A phenylalanine in a loop of the target lay at the heart of the site, between a helix on one side and a long loop on the other. The target was the bacterial transcription activator effector binding domain-containing protein from Planococcaceae, and the binder was a 75-residue minibinder. All structures and outcomes were computed, so every statement about binding is a prediction rather than a measurement.

Target sequence: MPAHKSVTIRALVTRHTGIFQDYATIVPEKARSFMEKLQDTDYQAHVEVALFEPKSGIDHEEGHFYVGVLVSHQPPHPPAGMEYIEITRDYAFARGTTEEIGTLHEKLTNWMLDENLQFDLSGYIVEMYFPTETAEEVEIYLPVKTN

Starting binder sequence: MSEIELNNELILELIKLLLKSGEKKMKVQIGDYTIRLFKFEDDDGITFVTIIEKKGGRPYLVPASEFLDEEEEEQ

Here is the predicted structure of the unmutated complex.
């Protein structure tokens, strides 16, 4: 069920750039590399996260993104090559299965239209990946303008 | 390959169609792609959110304010 609330996201991540059309390939690759590096640390993480700069116009072909894991608090010293980010913002969000992520994006965006919520191009699009016993689930967070 | 590659020109033409239609959203099947467009309007202008899903691939979200140029809307 879609919802709208203020959310604080705390994550340990690495920053990357790429052409938006290539994200389906490069984002999983960078996430896999992040998790390999994380295995050399003391961190125990269960929820992977990706944060995406929105494409702000037709000529904006390359953006930046982050891959990493959610953390409960700011680490005193992020591991080498990693950084801590903390974002507090109004979000519209919904949860579903990763296999149906396209339908989930559509459902959430439709819900934003119906609720008269405006997309905030200054915020990151966030996807959180939750392993379950049966399937990987995803939560999608779309940034919403505050009035 | 008979694939239609998504490019800026194609997305722009779909945005123009949505604008002319007066609708808030549209869904188009082009080759292996399902493209959904949504039009958001506020006092800052118009933002288009584009969801692109290739058959067998992961969808990606491409929000863009393709027509922030107010001169085109005044015609």
């Amino acid at each position: 069920m879609p919802a709208h609330k203020s959310v604080t996201i705390r994550a340990l991540v690495t920053r990357h750039t790429g052409i938006f059309q290539d994200y389906a390939t490069i984002v999983p690759e960078k996430a896999r590399s992040f998790m390999e590096k994380l295995q050399d640390t003391d961190y125990q993480a269960h929820v992977e996260v990706a944060l995406f700069e929105p494409k702000s116009g037709i000529d904006h072909e390359e953006g930046h993104f982050y891959v990493g894991v959610l953390v409960s608090h700011q680490p005193p010293h992020p591991p080498a090559g990693m950084e801590y980010i903390e974002i507090t913002r109004d979000y519209a969000f919904a949860r579903g299965t990763t296999e149906e992520i396209g339908t989930l994006h559509e459902k959430l965006t439709n819900w934003m239209l119906d609720e008269n919520l405006q997309f905030d191009l200054s915020g990151y699009i966030v996807e959180m990946y939750f392993p379950t016993e049966t399937a990987e689930e995803v939560e999608i967070y779309l940034p919403v303008k505050t009035n | 390959m008979s694939e239609i590659e998504l490019n800026n020109e194609l997305i722009l033409e779909l945005i123009k169609l949505l604008l002319k239609s007066g609708e808030k959203k549209m869904k188009v099947q082009i080759g292996d792609y399902t493209i959904r467009l949504f039009k958001f309007e506020d006092d800052d202008g118009i933002t288009f959110v584009t969801i692109i899903e290739k058959k067998g691939g992961r969808p990606y979200l491409v929000p863009a304010s393709e027509f922030l140029d107010e001169e085109e809307e005044e015609q």

That phenylalanine, F119, met binder residues V49, L61 and P63. The binder's strands also lay against the target helix bearing H105, E106 and T109, while its fourth strand and first helix met the target loop around K55 and I58.

The first design, F40Y/T47A, altered binder strands 2 and 3, where F40 had packed on target T109, M112 and L113, and T47 on target L121. The pair was predicted to be damaging. No reliable binding pose emerged. A hydroxyl on a largely nonpolar patch or lost packing against L121 could have been responsible.

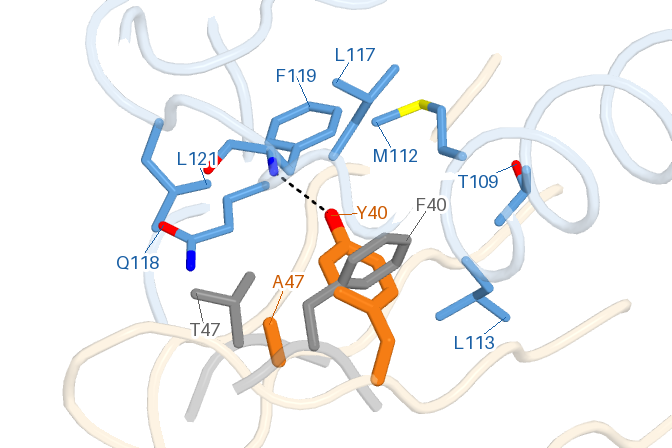
F40Y/T47A near target T109, M112, L113 and L121, with old side chains in gray, new ones in orange and target residues in blue. Here and below, any dashes link polar atoms that lie close in one sampled model; the text follows the consensus of the predictions, so the two can differ.

F38M/I51H changed the same strands. F38 had rested on target T109, N110 and L113, and I51 on target H105 and E106. The modelled interface deteriorated sharply, and the binder could not be placed with confidence. Losing a flat ring or introducing a polar histidine may have disturbed packing on the target helix, but the effects were not separated.

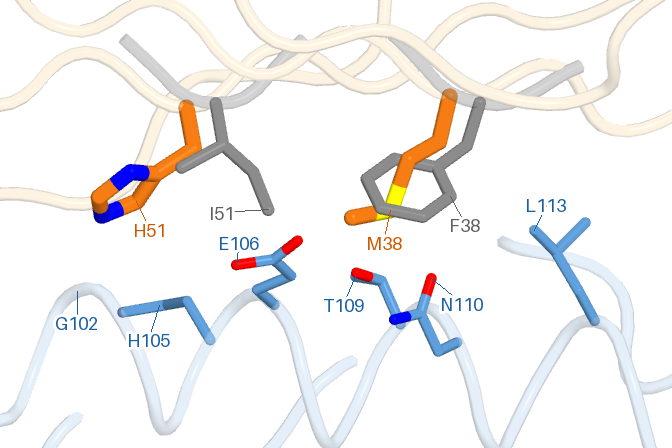
F38M/I51H beside target H105, E106, T109, N110 and L113.

In N8S/A64M, the binder's first helix lost an asparagine that touched target I58, and strand 4 lost an alanine whose backbone hydrogen-bonded to that of target K55. The changes were predicted to be tolerated and were not kept. S8 still touched I58, while M64 packed on K55 in place of the backbone bond.

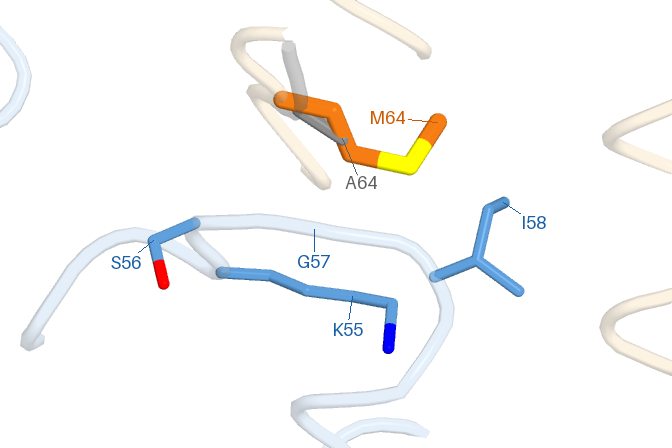
A64M beside the target loop from K55 to I58.

A64T tested the same backbone-bonded alanine alone. The modelled interface was essentially unchanged, so the starting sequence remained the best design so far. T64 preserved the bond to target K55, which needs no particular side chain, and binder R58 gained a salt bridge to target E136 without evident benefit.

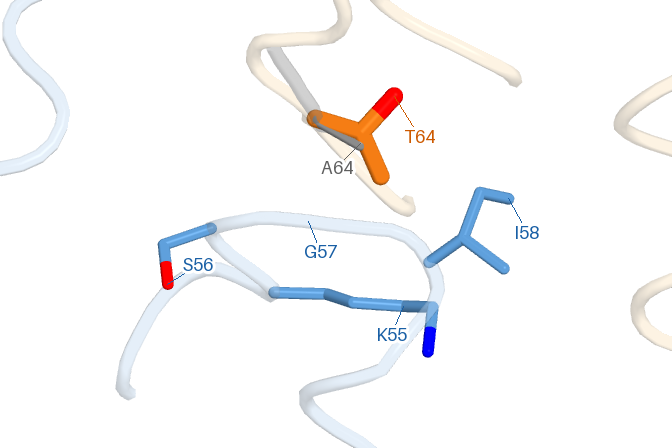
A64T alongside target K55, S56, G57 and I58.

E53W/Y60E replaced a strand 3 glutamate that only grazed target G102 and a strand 4 tyrosine with no consistent target contact. This design was predicted to be advantageous and became the best design so far. W53 packed on target G102 and E106, and E60 formed a salt bridge with target K55. A broad ring could plausibly cover the helix surface left open by glycine, and an acid suited the lysine, although neither change could be credited alone.

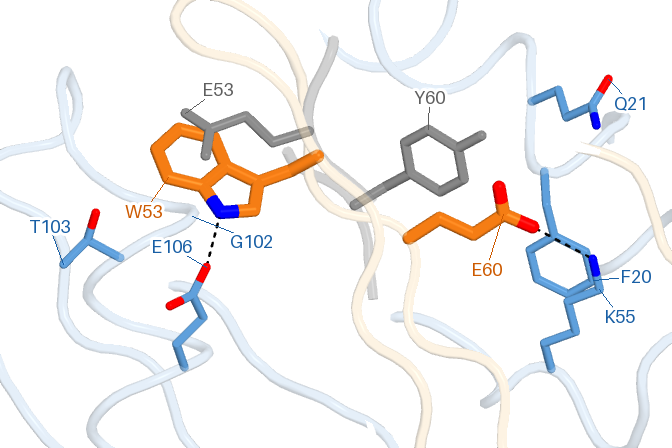
E53W/Y60E with target K55, G102, T103 and E106.

L12Y/V62I was added to that design. Binder L12, in the first helix, had packed on target I58, and V62, in strand 4, on target K55. The modelled interface improved greatly, and both changes were carried forward. Y12 packed on target I58 and D59 and hydrogen-bonded to D59, while I62 reached target K55, G57 and I58. Binder N8 also gained a hydrogen bond to D59. Together, the larger side chains probably enclosed the target loop more fully, outweighing lost contacts such as that of binder L61 with target H105.

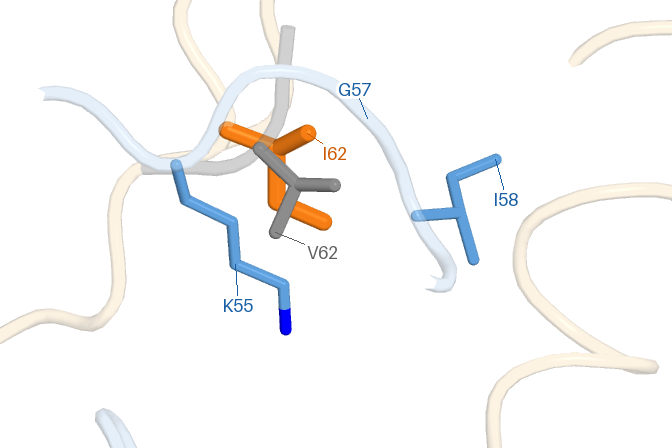
V62I against target K55, G57 and I58.

L61T substituted a strand 4 leucine that now packed on target I125. It was predicted to be severely damaging. T61 made only glancing contact with target K55, H105 and I125, and binder Y12, I62 and P63 each lost some packing on the target loop. Threonine was probably too short and polar for this position.

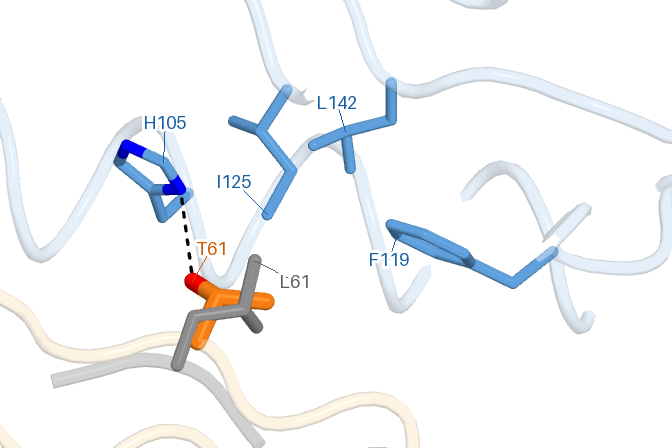
L61T among target H105, F119, I125 and L142.

P63F replaced a proline in the same strand that lay on target P54, K55, F119 and L121. The modelled interface improved, making this the best design so far. F63 packed on target P54, F119, L121 and I125, and its backbone hydrogen-bonded to those of K55 and G57. Binder L61 also regained target H105. The ring suited the nonpolar cluster, but removing proline also supplied a backbone NH, which may have helped the strand pair with the target loop.

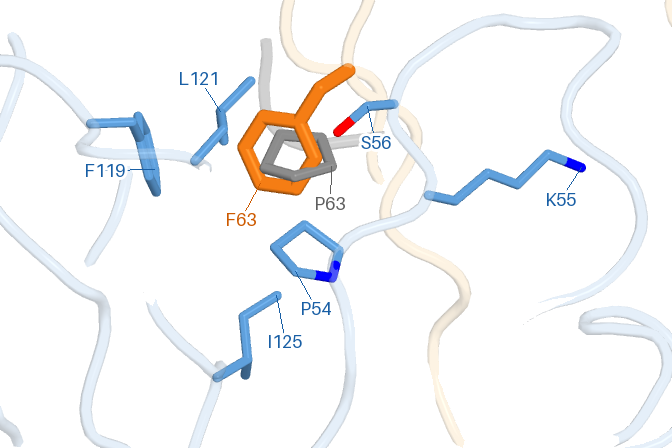
P63F with target P54, K55, F119, L121 and I125.

Y12K/E66K removed the binder tyrosine that packed on target I58 and D59 and hydrogen-bonded to D59, along with a loop glutamate that had no steady partner. The pair was predicted to be tolerated but was not adopted. K12 still packed on I58 and formed a salt bridge with D59, while K66 remained unengaged. Lysine's long chain and charged tip apparently stood in for the ring and hydroxyl.

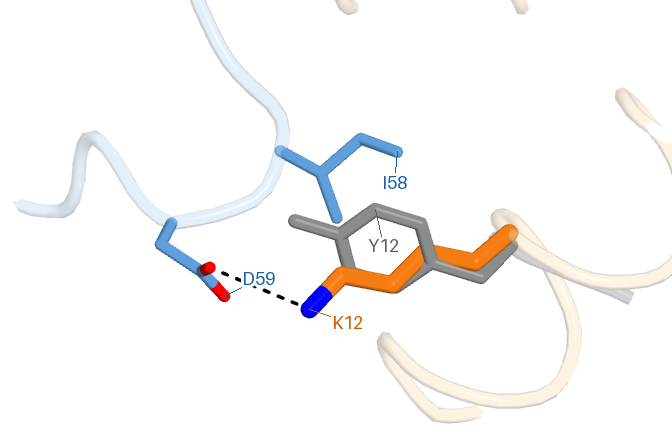
Y12K next to target I58 and D59.

L61I returned to the strand 4 leucine, which now rested on target H105. The modelled interface held steady, and leucine was retained. I61 kept the H105 contact. Because isoleucine branches near the backbone just as threonine does, the earlier loss with L61T more likely reflected size or polarity than branching.

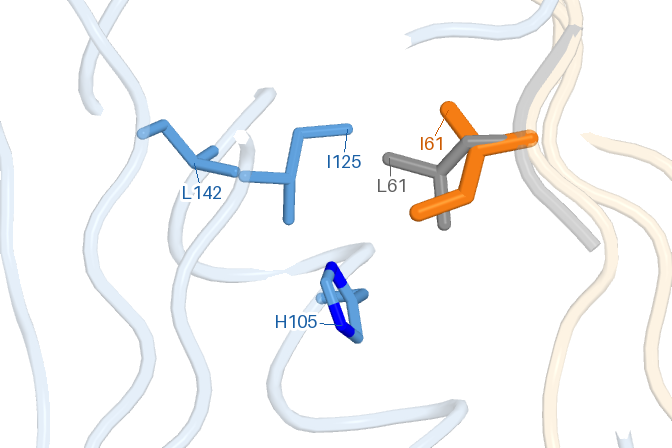
L61I near target H105, I125 and L142.

R36A truncated a strand 2 arginine that packed on target E106 and formed a salt bridge with it. The change was predicted to be tolerated and was set aside. A36 still touched E106 without the charge pair, which was perhaps dispensable because binder K27 offered the same glutamate another partner.

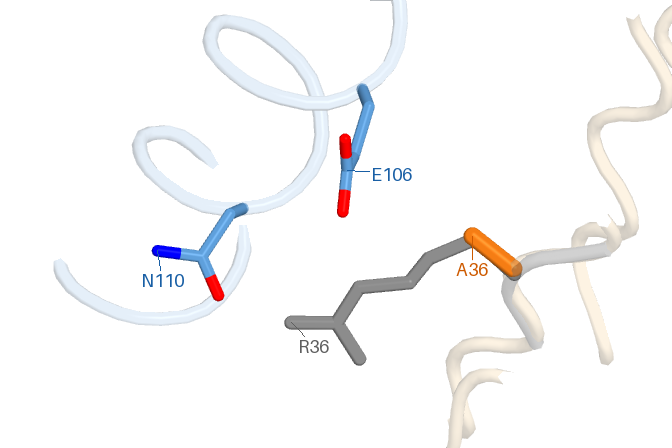
R36A beside target E106 and N110.

D42K/P59S combined changes in strand 2 and a binder loop. D42 had touched target Q118 and formed a salt bridge with target K145, while P59 had packed on target I101, G102 and H105. The modelled interface deteriorated steeply, leaving no dependable pose. Repulsion between the new lysine and K145, loss of the proline's fit, or both could have contributed.

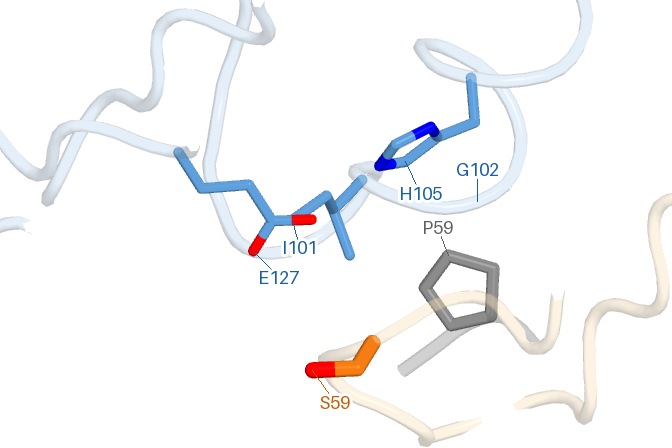
P59S, overlaid on the earlier design's pose, with target I101, G102, H105 and E127.

P59L changed only that proline, with its contacts to target I101, G102 and H105. This was predicted to be highly damaging. L59 retained only H105, and binder N8 and Y12 lost their hydrogen bonds to target D59. New contacts, including binder L61 on target F20, did not compensate. Since leucine is also nonpolar, proline's compact shape and restraint of the binder loop probably mattered more than hydrophobicity.

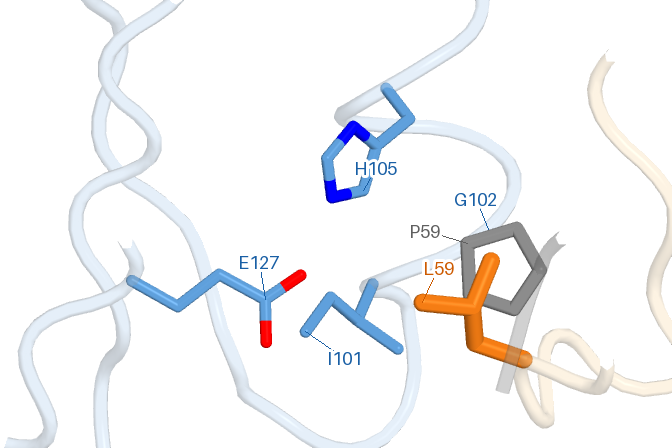
P59L facing target I101, G102, H105 and E127.

A64V enlarged the strand 4 alanine, which by then packed on target I58. The modelled interface neither improved nor deteriorated appreciably, and alanine stayed. V64 kept the I58 contact, although binder N8 lost its hydrogen bond to target D59. As with methionine and threonine, added bulk here brought no apparent advantage.

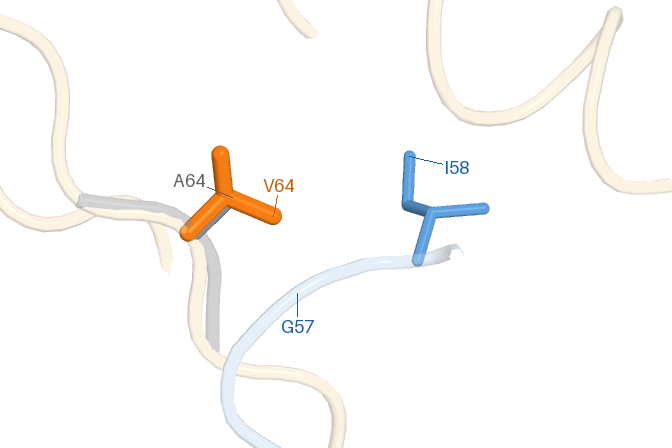
A64V beside target G57 and I58.

D42G removed the binder side chain that touched target Q118 and paired with target K145. It was predicted to be tolerated, though it was not retained. G42 scarcely reached Q118, and the salt bridge was gone. That bridge therefore seemed optional, perhaps because binder D44 also served K145, but this did not show that a positive charge would be harmless.

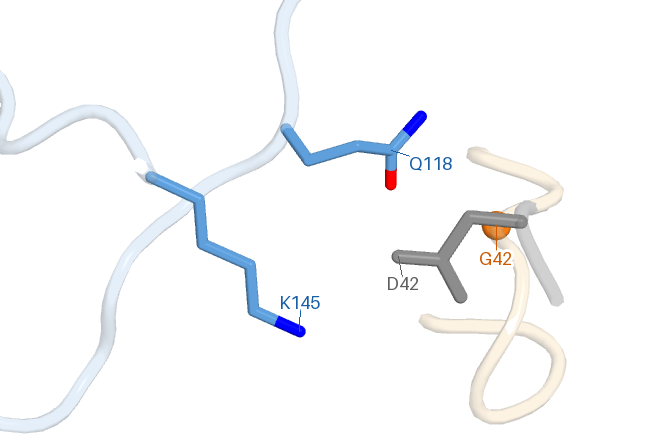
D42G near target Q118 and K145.

E41L/I51L replaced a strand 2 glutamate that brushed target Q118 and the strand 3 isoleucine then packed on target H105 and T109. The modelled interface stayed much the same, and neither change was kept. L41 hydrogen-bonded to Q118 through its backbone, and L51 packed on H105 and E106. Either aliphatic isomer appeared able to cover this part of the target helix.

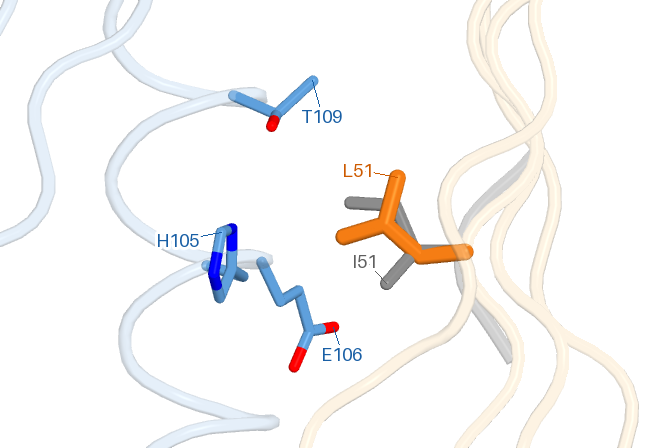
I51L against target H105, E106 and T109.

K16E/L68A altered a residue in the binder's first helix and another in its tail, neither of which had lasting contact with the target. The pair was predicted to be tolerated and was not carried forward. Both replacements likewise stayed clear of the target, consistent with positions outside the interface.

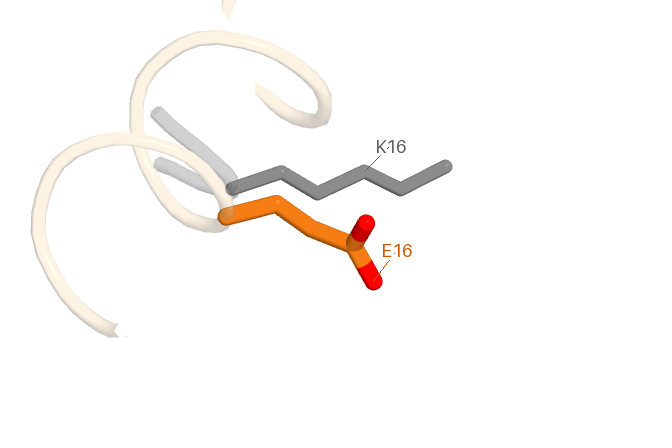
K16E, with no target residue close enough to be drawn.

In K25R/F63V, the strand 1 lysine had hydrogen-bonded to target N110. The phenylalanine had packed on target P54, F119, L121 and I125 and made backbone bonds to K55 and G57. The modelled interface was about equal to that of the best design so far, which was retained. R25 kept the N110 bond and added packing on target L113 and a salt bridge to target D114. V63 kept the backbone bonds and the F119 and L121 contacts. Backbone pairing may thus have mattered more than the ring, unless the arginine offset a loss.

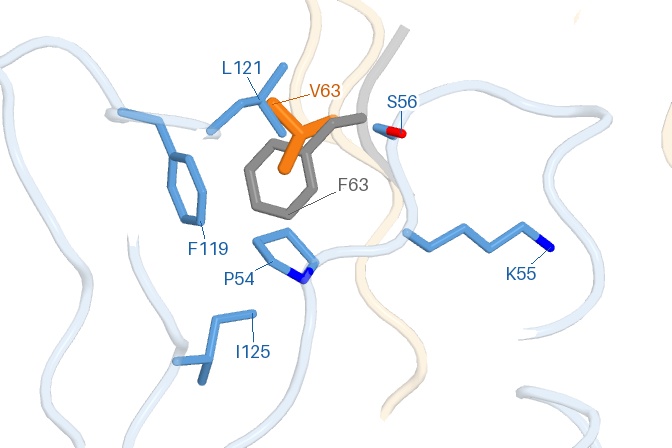
F63V with target P54, K55, F119, L121 and I125.

The best design overall carried L12Y/E53W/Y60E/V62I/P63F. Its modelled interface was confidently placed and greatly improved over the start.

Final binder sequence: MSEIELNNELIYELIKLLLKSGEKKMKVQIGDYTIRLFKFEDDDGITFVTIIWKKGGRPELIFASEFLDEEEEEQ

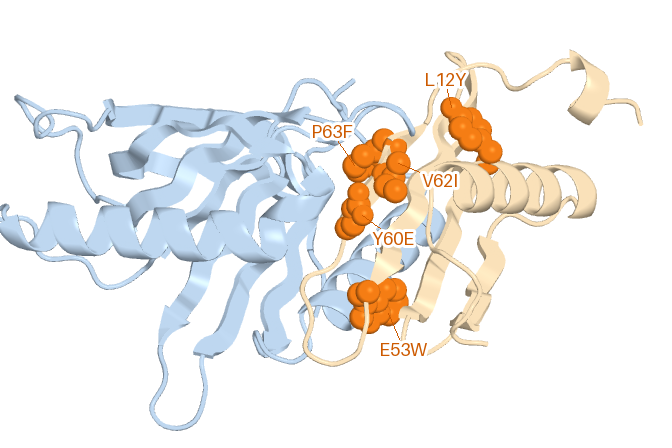
The final complex, with the target in pale blue, the binder in pale orange and side chains that differ from the start as orange spheres.

Against this target, the predictions favored a binder that both enclosed the K55 to D59 loop and covered the neighboring helix. At the target loop, they favored isoleucine at binder position 62 together with a residue at 12 able to pack on I58 and bond to D59, such as tyrosine or lysine. Position 63 suited a nonpolar residue with a free backbone NH, facing target F119 and L121. Along the target helix, they favored proline at binder position 59, leucine or isoleucine at 51 and 61, and tryptophan at 53, the last introduced jointly with glutamate at 60 opposite target K55. Binder F38 and F40 were best left in place, although each was changed only as part of a pair. The salt bridges from binder positions 36 and 42 appeared individually dispensable, and extra bulk at 64 offered nothing. The predictions argued most clearly against a small polar residue at 61 and against replacing P59, and less certainly against histidine at 51, alanine at 47 or lysine at 42.